# Nanobody substitutions against a DUF2187 domain-containing protein

The target is a DUF2187 domain-containing protein from Secundilactobacillus.

Target sequence: MNIGDEVSFKLDGESFTGFIDKAYQNSYMVTFKADNPEIVDKYHDRVVINNKKLTLIKAAPQPEVDPEADDSSEDEEK

Starting nanobody, numbered sequentially: QVQLVESGGGLVQAGGSLRLSCAASGLTDDFYTMAWFRRAPGKEREFVAAIRWNGDDTYYADSVKGRFTISRDHAKNTVSLQMNSLRPEDTAVYYCAAGANLAYDSFPDADNYDYWGQGTRVTVSA

The two are predicted to dock like this:
Amino acid sequence: MNIGDEVSFKLDGESFTGFIDKAYQNSYMVTFKADNPEIVDKYHDRVVINNKKLTLIKAAPQPEVDPEADDSSEDEEK
Amino acid sequence: QVQLVESGGGLVQAGGSLRLSCAASGLTDDFYTMAWFRRAPGKEREFVAAIRWNGDDTYYADSVKGRFTISRDHAKNTVSLQMNSLRPEDTAVYYCAAGANLAYDSFPDADNYDYWGQGTRVTVSA
Repeated sequence: MNIGDEVSFKLDGESFTGFIDKAYQNSYMVTFKADNPEIVDKYHDRVVINNKKLTLIKAAPQPEVDPEADDSSEDEEK
Repeated sequence: QVQLVESGGGLVQAGGSLRLSCAASGLTDDFYTMAWFRRAPGKEREFVAAIRWNGDDTYYADSVKGRFTISRDHAKNTVSLQMNSLRPEDTAVYYCAAGANLAYDSFPDADNYDYWGQGTRVTVSA
């Protein structure tokens, strides 16, 4: 799983979907939206969840990558 | 940015009590999980207890259940660990830690905590 992947998970017995925002060694931080006030009060819009409790729904589009061996100056365009 | 400073460590006889305190600064919102870990000489960090900063969720290691109580005080920006019925095996450096918005069963994993204090030493004599 990678940053930007869409995943499903459960919080307090309720199911959610969200997007991976940050990786830890055994967990991910996932951003999501909830309508349930109890979930919003507890988690707001993000939560750190163990890898094994996430299910991949859709891999993020990968940015187009120039091979690093060809040209090292990617900041040239900016 | 987030800074954690522990205090309250010291020498105590077995069966005694100590109260540790962790002063937290630089918290950007109310969505943190705060925890105590400990490291005895020659051992790896061991989870002790955790509490959600903006809620009532607590989690305790089996070795401390019934003896230790974790609490927080929003007005003072502190997390405390009340340690009762202390045993020599509780001797360790105790560390305060903070992680962003952990799910309940992610509380015991030290790798989920981004911020750590320098530790306070607790020695329990027989």

None of these binders has been made or assayed, so all structures and outcomes are predictions.

## Round 1: aspartate 109 to tyrosine, asparagine 112 to phenylalanine

Problem: How do two new aromatic rings in the binder's CDR3 loop fare?

Solution: The variant scores below the starting design, which remains the incumbent. Originally, Asp109 grazes target Asn26 and Asn112 hydrogen-bonds to target Ser27. Phenylalanine cannot make that bond, but the variant has no reliable placement to reveal what either ring does.

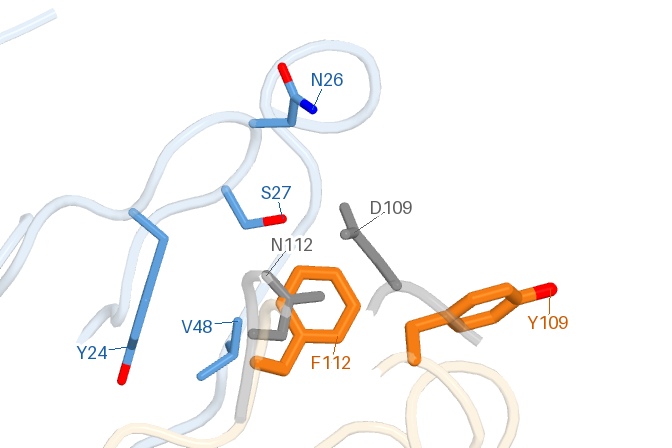
Aspartate 109 to tyrosine and asparagine 112 to phenylalanine (old gray, new orange), with target Asn26 and Ser27 (blue). Dashes in these pictures mark polar contacts in a single prediction; only those that persist from model to model count as bonds in the text.

## Round 2: leucine 102 to phenylalanine, aspartate 114 to threonine

Problem: What happens when CDR3 gains a ring and loses a charge?

Solution: The calculation disfavors the pair. In the incumbent, Leu102 rests against target Val48, while Asp114 forms a salt bridge with target Lys22 and a hydrogen bond with target Tyr24. The new arrangement is uncertain; either the bulk or the missing charge could be responsible.

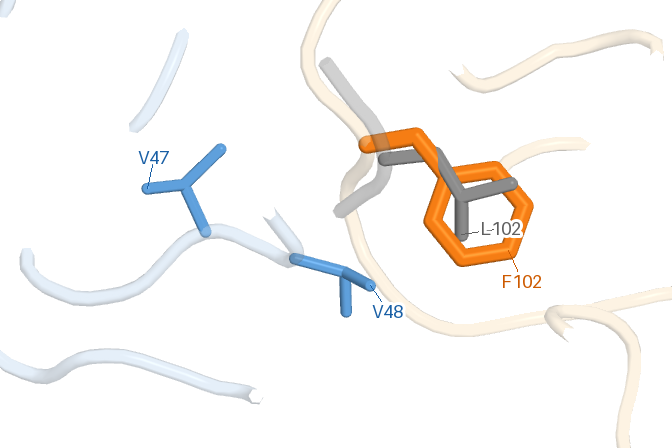
Leucine 102 to phenylalanine, beside target Val47 and Val48.

## Round 3: arginine 52 to lysine, aspartate 114 to isoleucine

Problem: How does a different CDR2 cation combine with a more hydrophobic CDR3?

Solution: This combination scores below the incumbent. Binder Arg52 lies against target Lys42 and Tyr43, but the variant's contacts cannot be established. Both substitutions at 114 remove the salt-bridging charge, a plausible shared cause that neither round isolates.

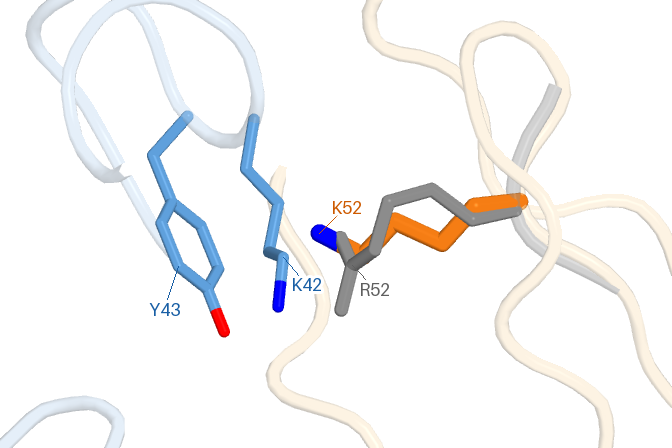
Arginine 52 to lysine, overlaid on the earlier pose, with target Lys42 and Tyr43.

## Round 4: asparagine 101 to methionine, leucine 102 to tryptophan

Problem: What do larger hydrophobic side chains do at these CDR3 neighbors?

Solution: They are disfavored. Binder Asn101 nestles against target Tyr43 and hydrogen-bonds to its backbone, while Leu102 meets target Val48. No dependable complex emerges afterward, perhaps because of crowding or the lost amide.

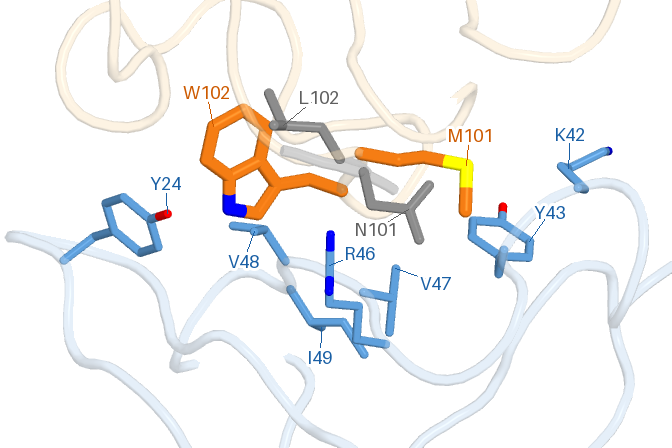
Asparagine 101 to methionine and leucine 102 to tryptophan, overlaid on the earlier pose, with target Tyr43 and Val48.

## Round 5: aspartate 29 to glutamate, phenylalanine 31 to isoleucine

Problem: What follows from lengthening an acid and removing a ring in CDR1?

Solution: The variant scores about level with the incumbent, which is retained. Neither acid at 29 steadily touches the target. Ile31 gives up the packing of Phe31 against target Lys42, Tyr43 and His44; the contacts do not explain why this costs so little.

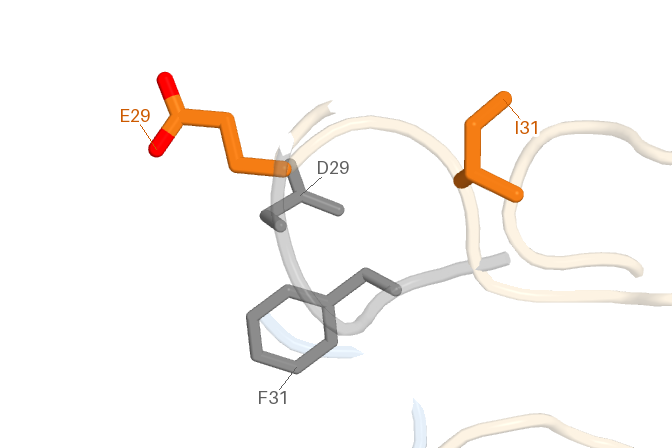
Aspartate 29 to glutamate and phenylalanine 31 to isoleucine, with the old binder overlaid on the new pose.

## Round 6: serine 106 to aspartate

Problem: How does an extra negative charge in CDR3 fare?

Solution: Aspartate scores below serine. Binder Ser106 skims target Ser27, Val48, Ile49 and Asn50, whereas the variant cannot be placed reliably. This partly hydrophobic patch may not repay a carboxylate for shedding its water.

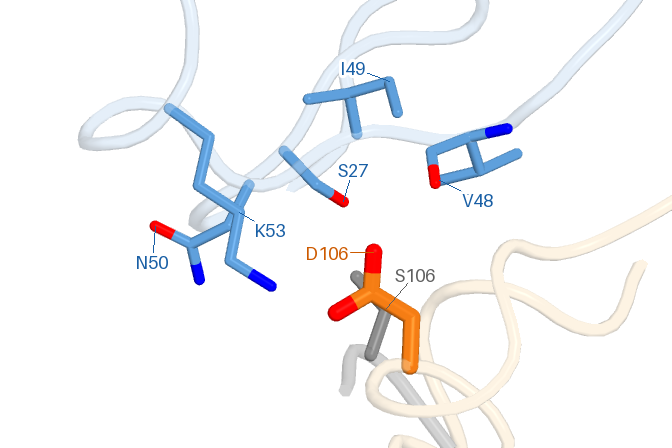
Serine 106 to aspartate, near target Val48, Ile49 and Asn50.

## Round 7: phenylalanine 31 to tyrosine, aspartate 111 to serine

Problem: What comes of introducing hydroxyls in CDR1 and CDR3?

Solution: The pair scores far above the incumbent and replaces it. Like their predecessors, Tyr31 lies against target Lys42, Tyr43 and His44, and Ser111 against target Gln25. These unchanged contacts do not explain the gain, and neither substitution can be credited alone.

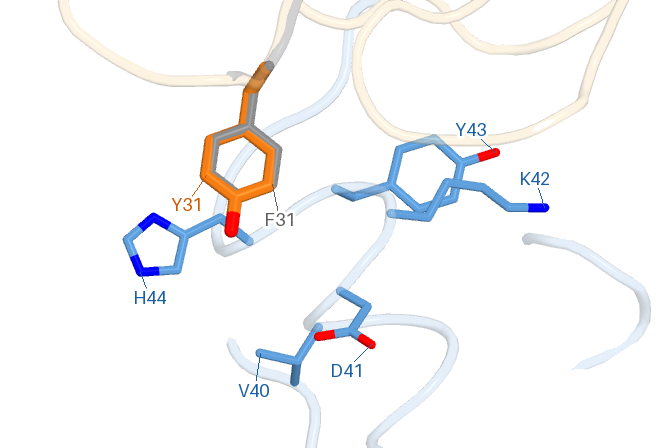
Phenylalanine 31 to tyrosine, with target Lys42, Tyr43 and His44.

## Round 8: alanine 100 to glycine

Problem: Does removing one CDR3 methyl group matter?

Solution: Glycine is disfavored by the calculation. Binder Ala100 brushes target Met29 and Val48, while Gly100 reaches only Met29. Binder Asp105 gains packing against target Lys53, and binder Ser106 a hydrogen bond to the Val48 backbone, but added loop flexibility may outweigh both.

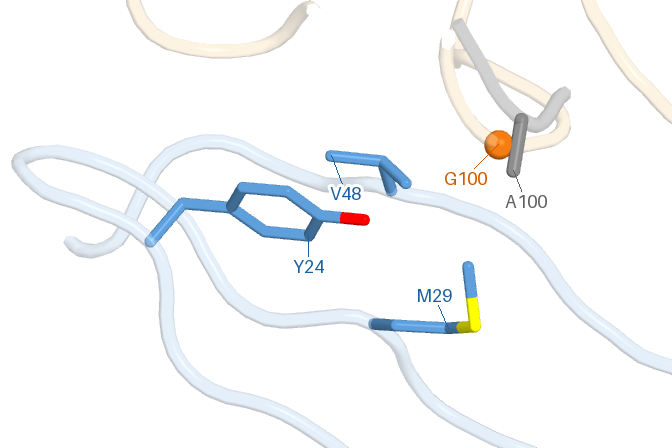
Alanine 100 to glycine, near target Met29 and Val48.

## Round 9: asparagine 101 to serine

Problem: How does a shorter polar side chain fare in CDR3?

Solution: Serine is strongly favored and joins the incumbent. Asn101 hydrogen-bonds to the target backbone at Tyr43 and Arg46; Ser101 bonds at Lys42 instead. Packing against Tyr43 and backbone pairing with target Val48 persist. A small hydroxyl may fit more comfortably here than an amide.

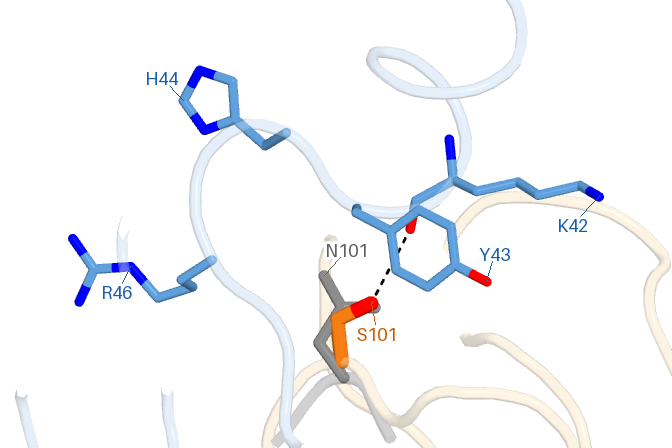
Asparagine 101 to serine, with target Lys42, Tyr43 and Arg46.

## Round 10: arginine 52 to isoleucine

Problem: What if a branched hydrocarbon replaces this CDR2 cation?

Solution: The variant scores far below the incumbent. Arg52 touches target Lys42 and Tyr43, hydrogen-bonding to the latter, whereas Ile52 keeps only the Lys42 contact. Binder Tyr31 and Ser101 also lose contacts with Lys42, suggesting that arginine's reach helps seat neighboring loops.

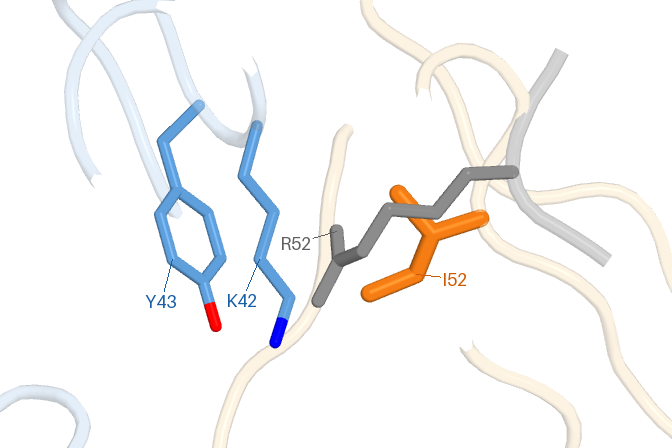
Arginine 52 to isoleucine, beside target Lys42 and Tyr43.

## Round 11: tyrosine 31 to proline, serine 101 to aspartate

Problem: How does a CDR1 proline combine with a CDR3 acid?

Solution: The calculation strongly disfavors them. The incumbent's Tyr31 and Ser101 both engage target Lys42 and Tyr43, while the variant finds no convincing position. Proline may distort CDR1, and aspartate may be repelled by the target's backbone carbonyls.

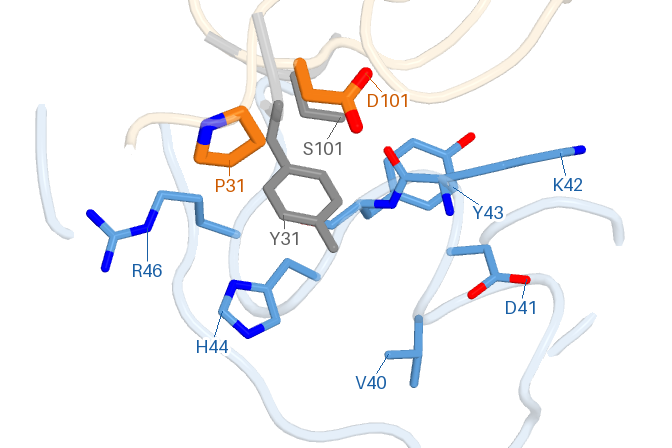
Tyrosine 31 to proline and serine 101 to aspartate, overlaid on the earlier pose, with target Lys42 and Tyr43.

## Round 12: alanine 103 to methionine, serine 111 to glutamate

Problem: What happens when two small CDR3 residues grow longer?

Solution: The result scores far below the incumbent. Binder Ala103 pairs backbones with target Val48 and touches target Ile49, while binder Ser111 meets target Gln25. The new geometry is unresolved, leaving crowding at 103 and renewed charge at 111 as possible causes.

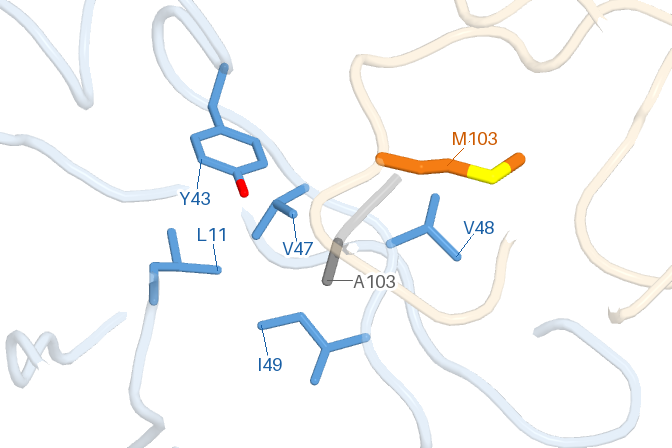
Alanine 103 to methionine, overlaid on the earlier pose, with target Val48 and Ile49.

## Round 13: arginine 52 to aspartate

Problem: What does reversing this CDR2 charge do?

Solution: The reversal is heavily disfavored. Asp52 loses arginine's contacts with target Lys42 and Tyr43, and binder Tyr31 and Ser101 again lose contacts with Lys42. New hydrogen bonds from binder Trp53 to the target backbone do not compensate. As with isoleucine, insufficient reach may be the cause.

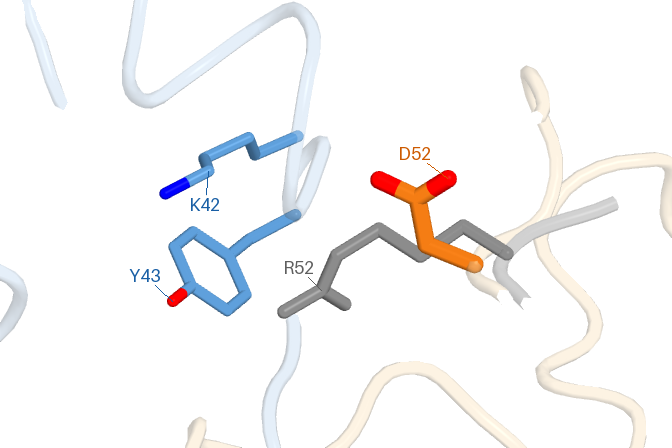
Arginine 52 to aspartate, with target Lys42 and Tyr43.

## Round 14: leucine 102 to proline, alanine 103 to aspartate

Problem: How do an adjacent proline and acid fare in CDR3?

Solution: Together they score far below the incumbent. Leu102 and Ala103 run along the target strand at Val48 and Ile49, but their replacements yield no trustworthy model. Proline could disturb the backbone pairing, and aspartate would bring charge to a hydrophobic surface.

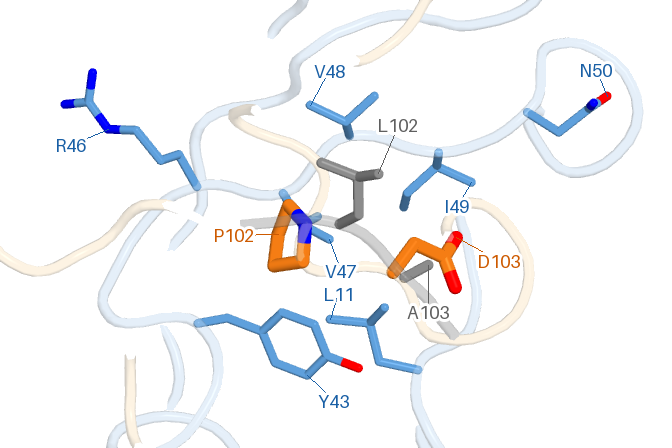
Leucine 102 to proline and alanine 103 to aspartate, overlaid on the earlier pose, with target Val48 and Ile49.

## Round 15: serine 101 to valine

Problem: What if this CDR3 position becomes branched and nonpolar?

Solution: Valine scores far below serine. It keeps the packing against target Tyr43 and backbone pairing with target Val48, but loses the hydrogen bond to target Lys42. Binder Asp114 also stops packing against target Tyr24. Both size and polarity seem to matter at 101.

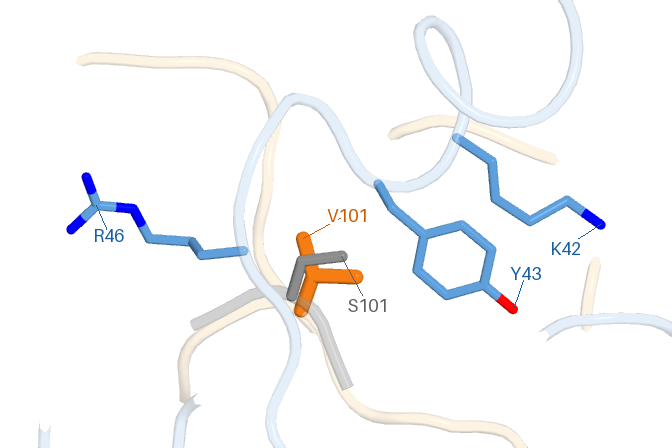
Serine 101 to valine, with target Lys42, Tyr43 and Arg46.

## Round 16: tyrosine 31 to leucine, serine 101 to aspartate

Problem: How does the CDR3 acid fare alongside a CDR1 leucine?

Solution: This pairing is strongly disfavored. Leu31 loses tyrosine's contacts with target Lys42, Tyr43 and His44, and Asp101 retains only backbone pairing with target Val48. A carboxylate cannot donate a hydrogen bond as serine does, though either substitution may contribute.

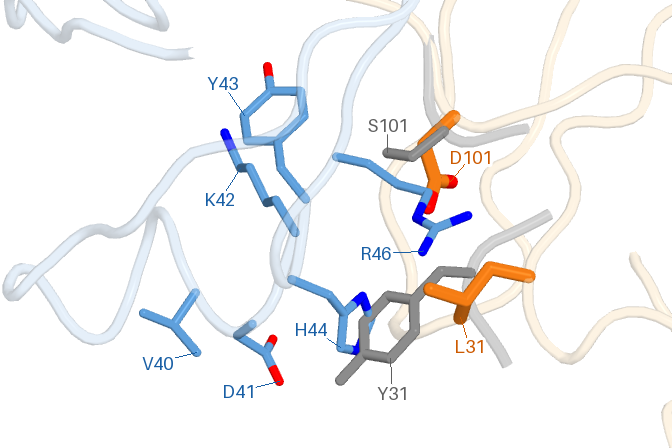
Tyrosine 31 to leucine and serine 101 to aspartate, with target Lys42, Tyr43 and His44.

## Round 17: leucine 102 to asparagine

Problem: What does a polar residue of similar shape do here in CDR3?

Solution: It scores far below the incumbent. Whereas Leu102 leans on target Val48, Asn102 takes over binder Ser101's contacts with target Lys42 and Tyr43 and pairs backbones with Val48. The loop appears to slip by one residue, suggesting that leucine holds it in register.

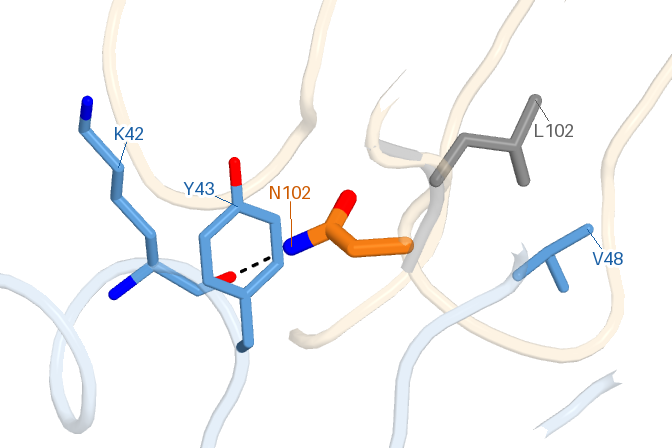
Leucine 102 to asparagine, with target Lys42, Tyr43 and Val48.

## Round 18: aspartate 105 to serine, serine 106 to threonine

Problem: What results when CDR3 loses a charge and gains a methyl group?

Solution: The calculation favors the pair, which becomes the incumbent. Asp105's salt bridge with target Lys53 dwindles to a glancing contact, and binder Ser101 loses its bond to target Lys42. However, where serine only skimmed, Thr106 packs against target Ile49 and Asn50 and hydrogen-bonds to the backbone of target Val48. That may outweigh the losses, although neither substitution is tried alone.

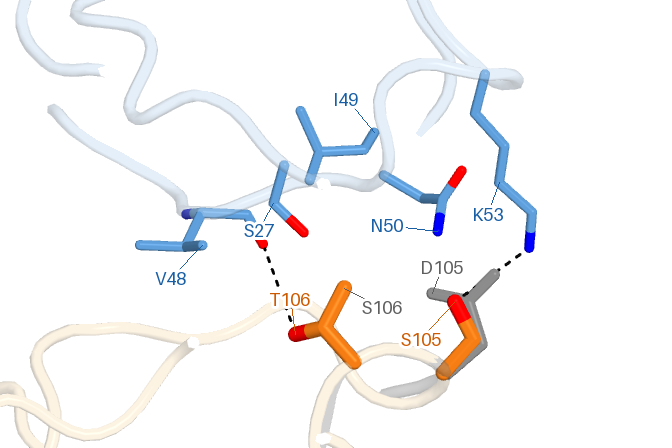
Aspartate 105 to serine and serine 106 to threonine, with target Val48, Ile49, Asn50 and Lys53.

## The resulting design

The best design carries the substitutions of rounds 7, 9 and 18 and scores far above the start, with a confidently predicted interface.

Final sequence: QVQLVESGGGLVQAGGSLRLSCAASGLTDDYYTMAWFRRAPGKEREFVAAIRWNGDDTYYADSVKGRFTISRDHAKNTVSLQMNSLRPEDTAVYYCAAGASLAYSTFPDASNYDYWGQGTRVTVSA

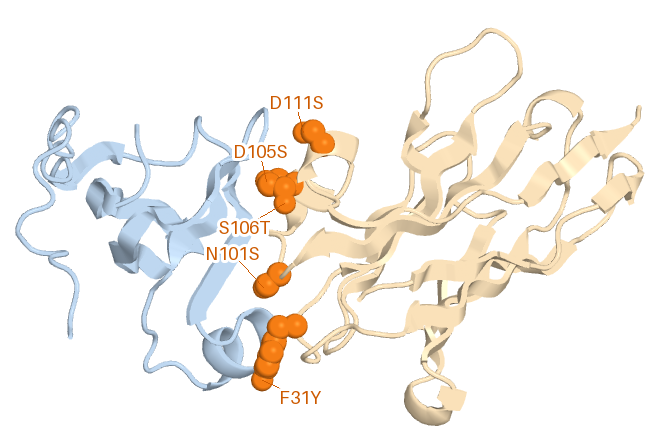
The final complex, with the target pale blue, the binder pale orange and side chains that differ from the start as orange spheres.

## What this target wants

The predictions favor a CDR3 that pairs with the backbone of target Val48 through binder positions 101 and 103. They prefer a small, neutral hydrogen-bond donor at 101, leucine at 102 and alanine at 103. Threonine at 106, introduced alongside serine at 105, extends the packing to target Ile49 and Asn50.

Around target Lys42 and Tyr43, the favored binder offers tyrosine at 31, a long arginine at 52 and a salt-bridging aspartate at 57. Polar binder residues Asp109, Ser111 and Asn112 meet target Asn26, Gln25 and Ser27 respectively, while binder Asp114 engages target Lys22 and Tyr24.

Single substitutions argue against shortening Arg52 and against glycine at 100, valine at 101, asparagine at 102 or aspartate at 106. With less certainty about individual causes, the predictions also disfavor added bulk, proline or acids across 101 to 103, and removing the charge at 114.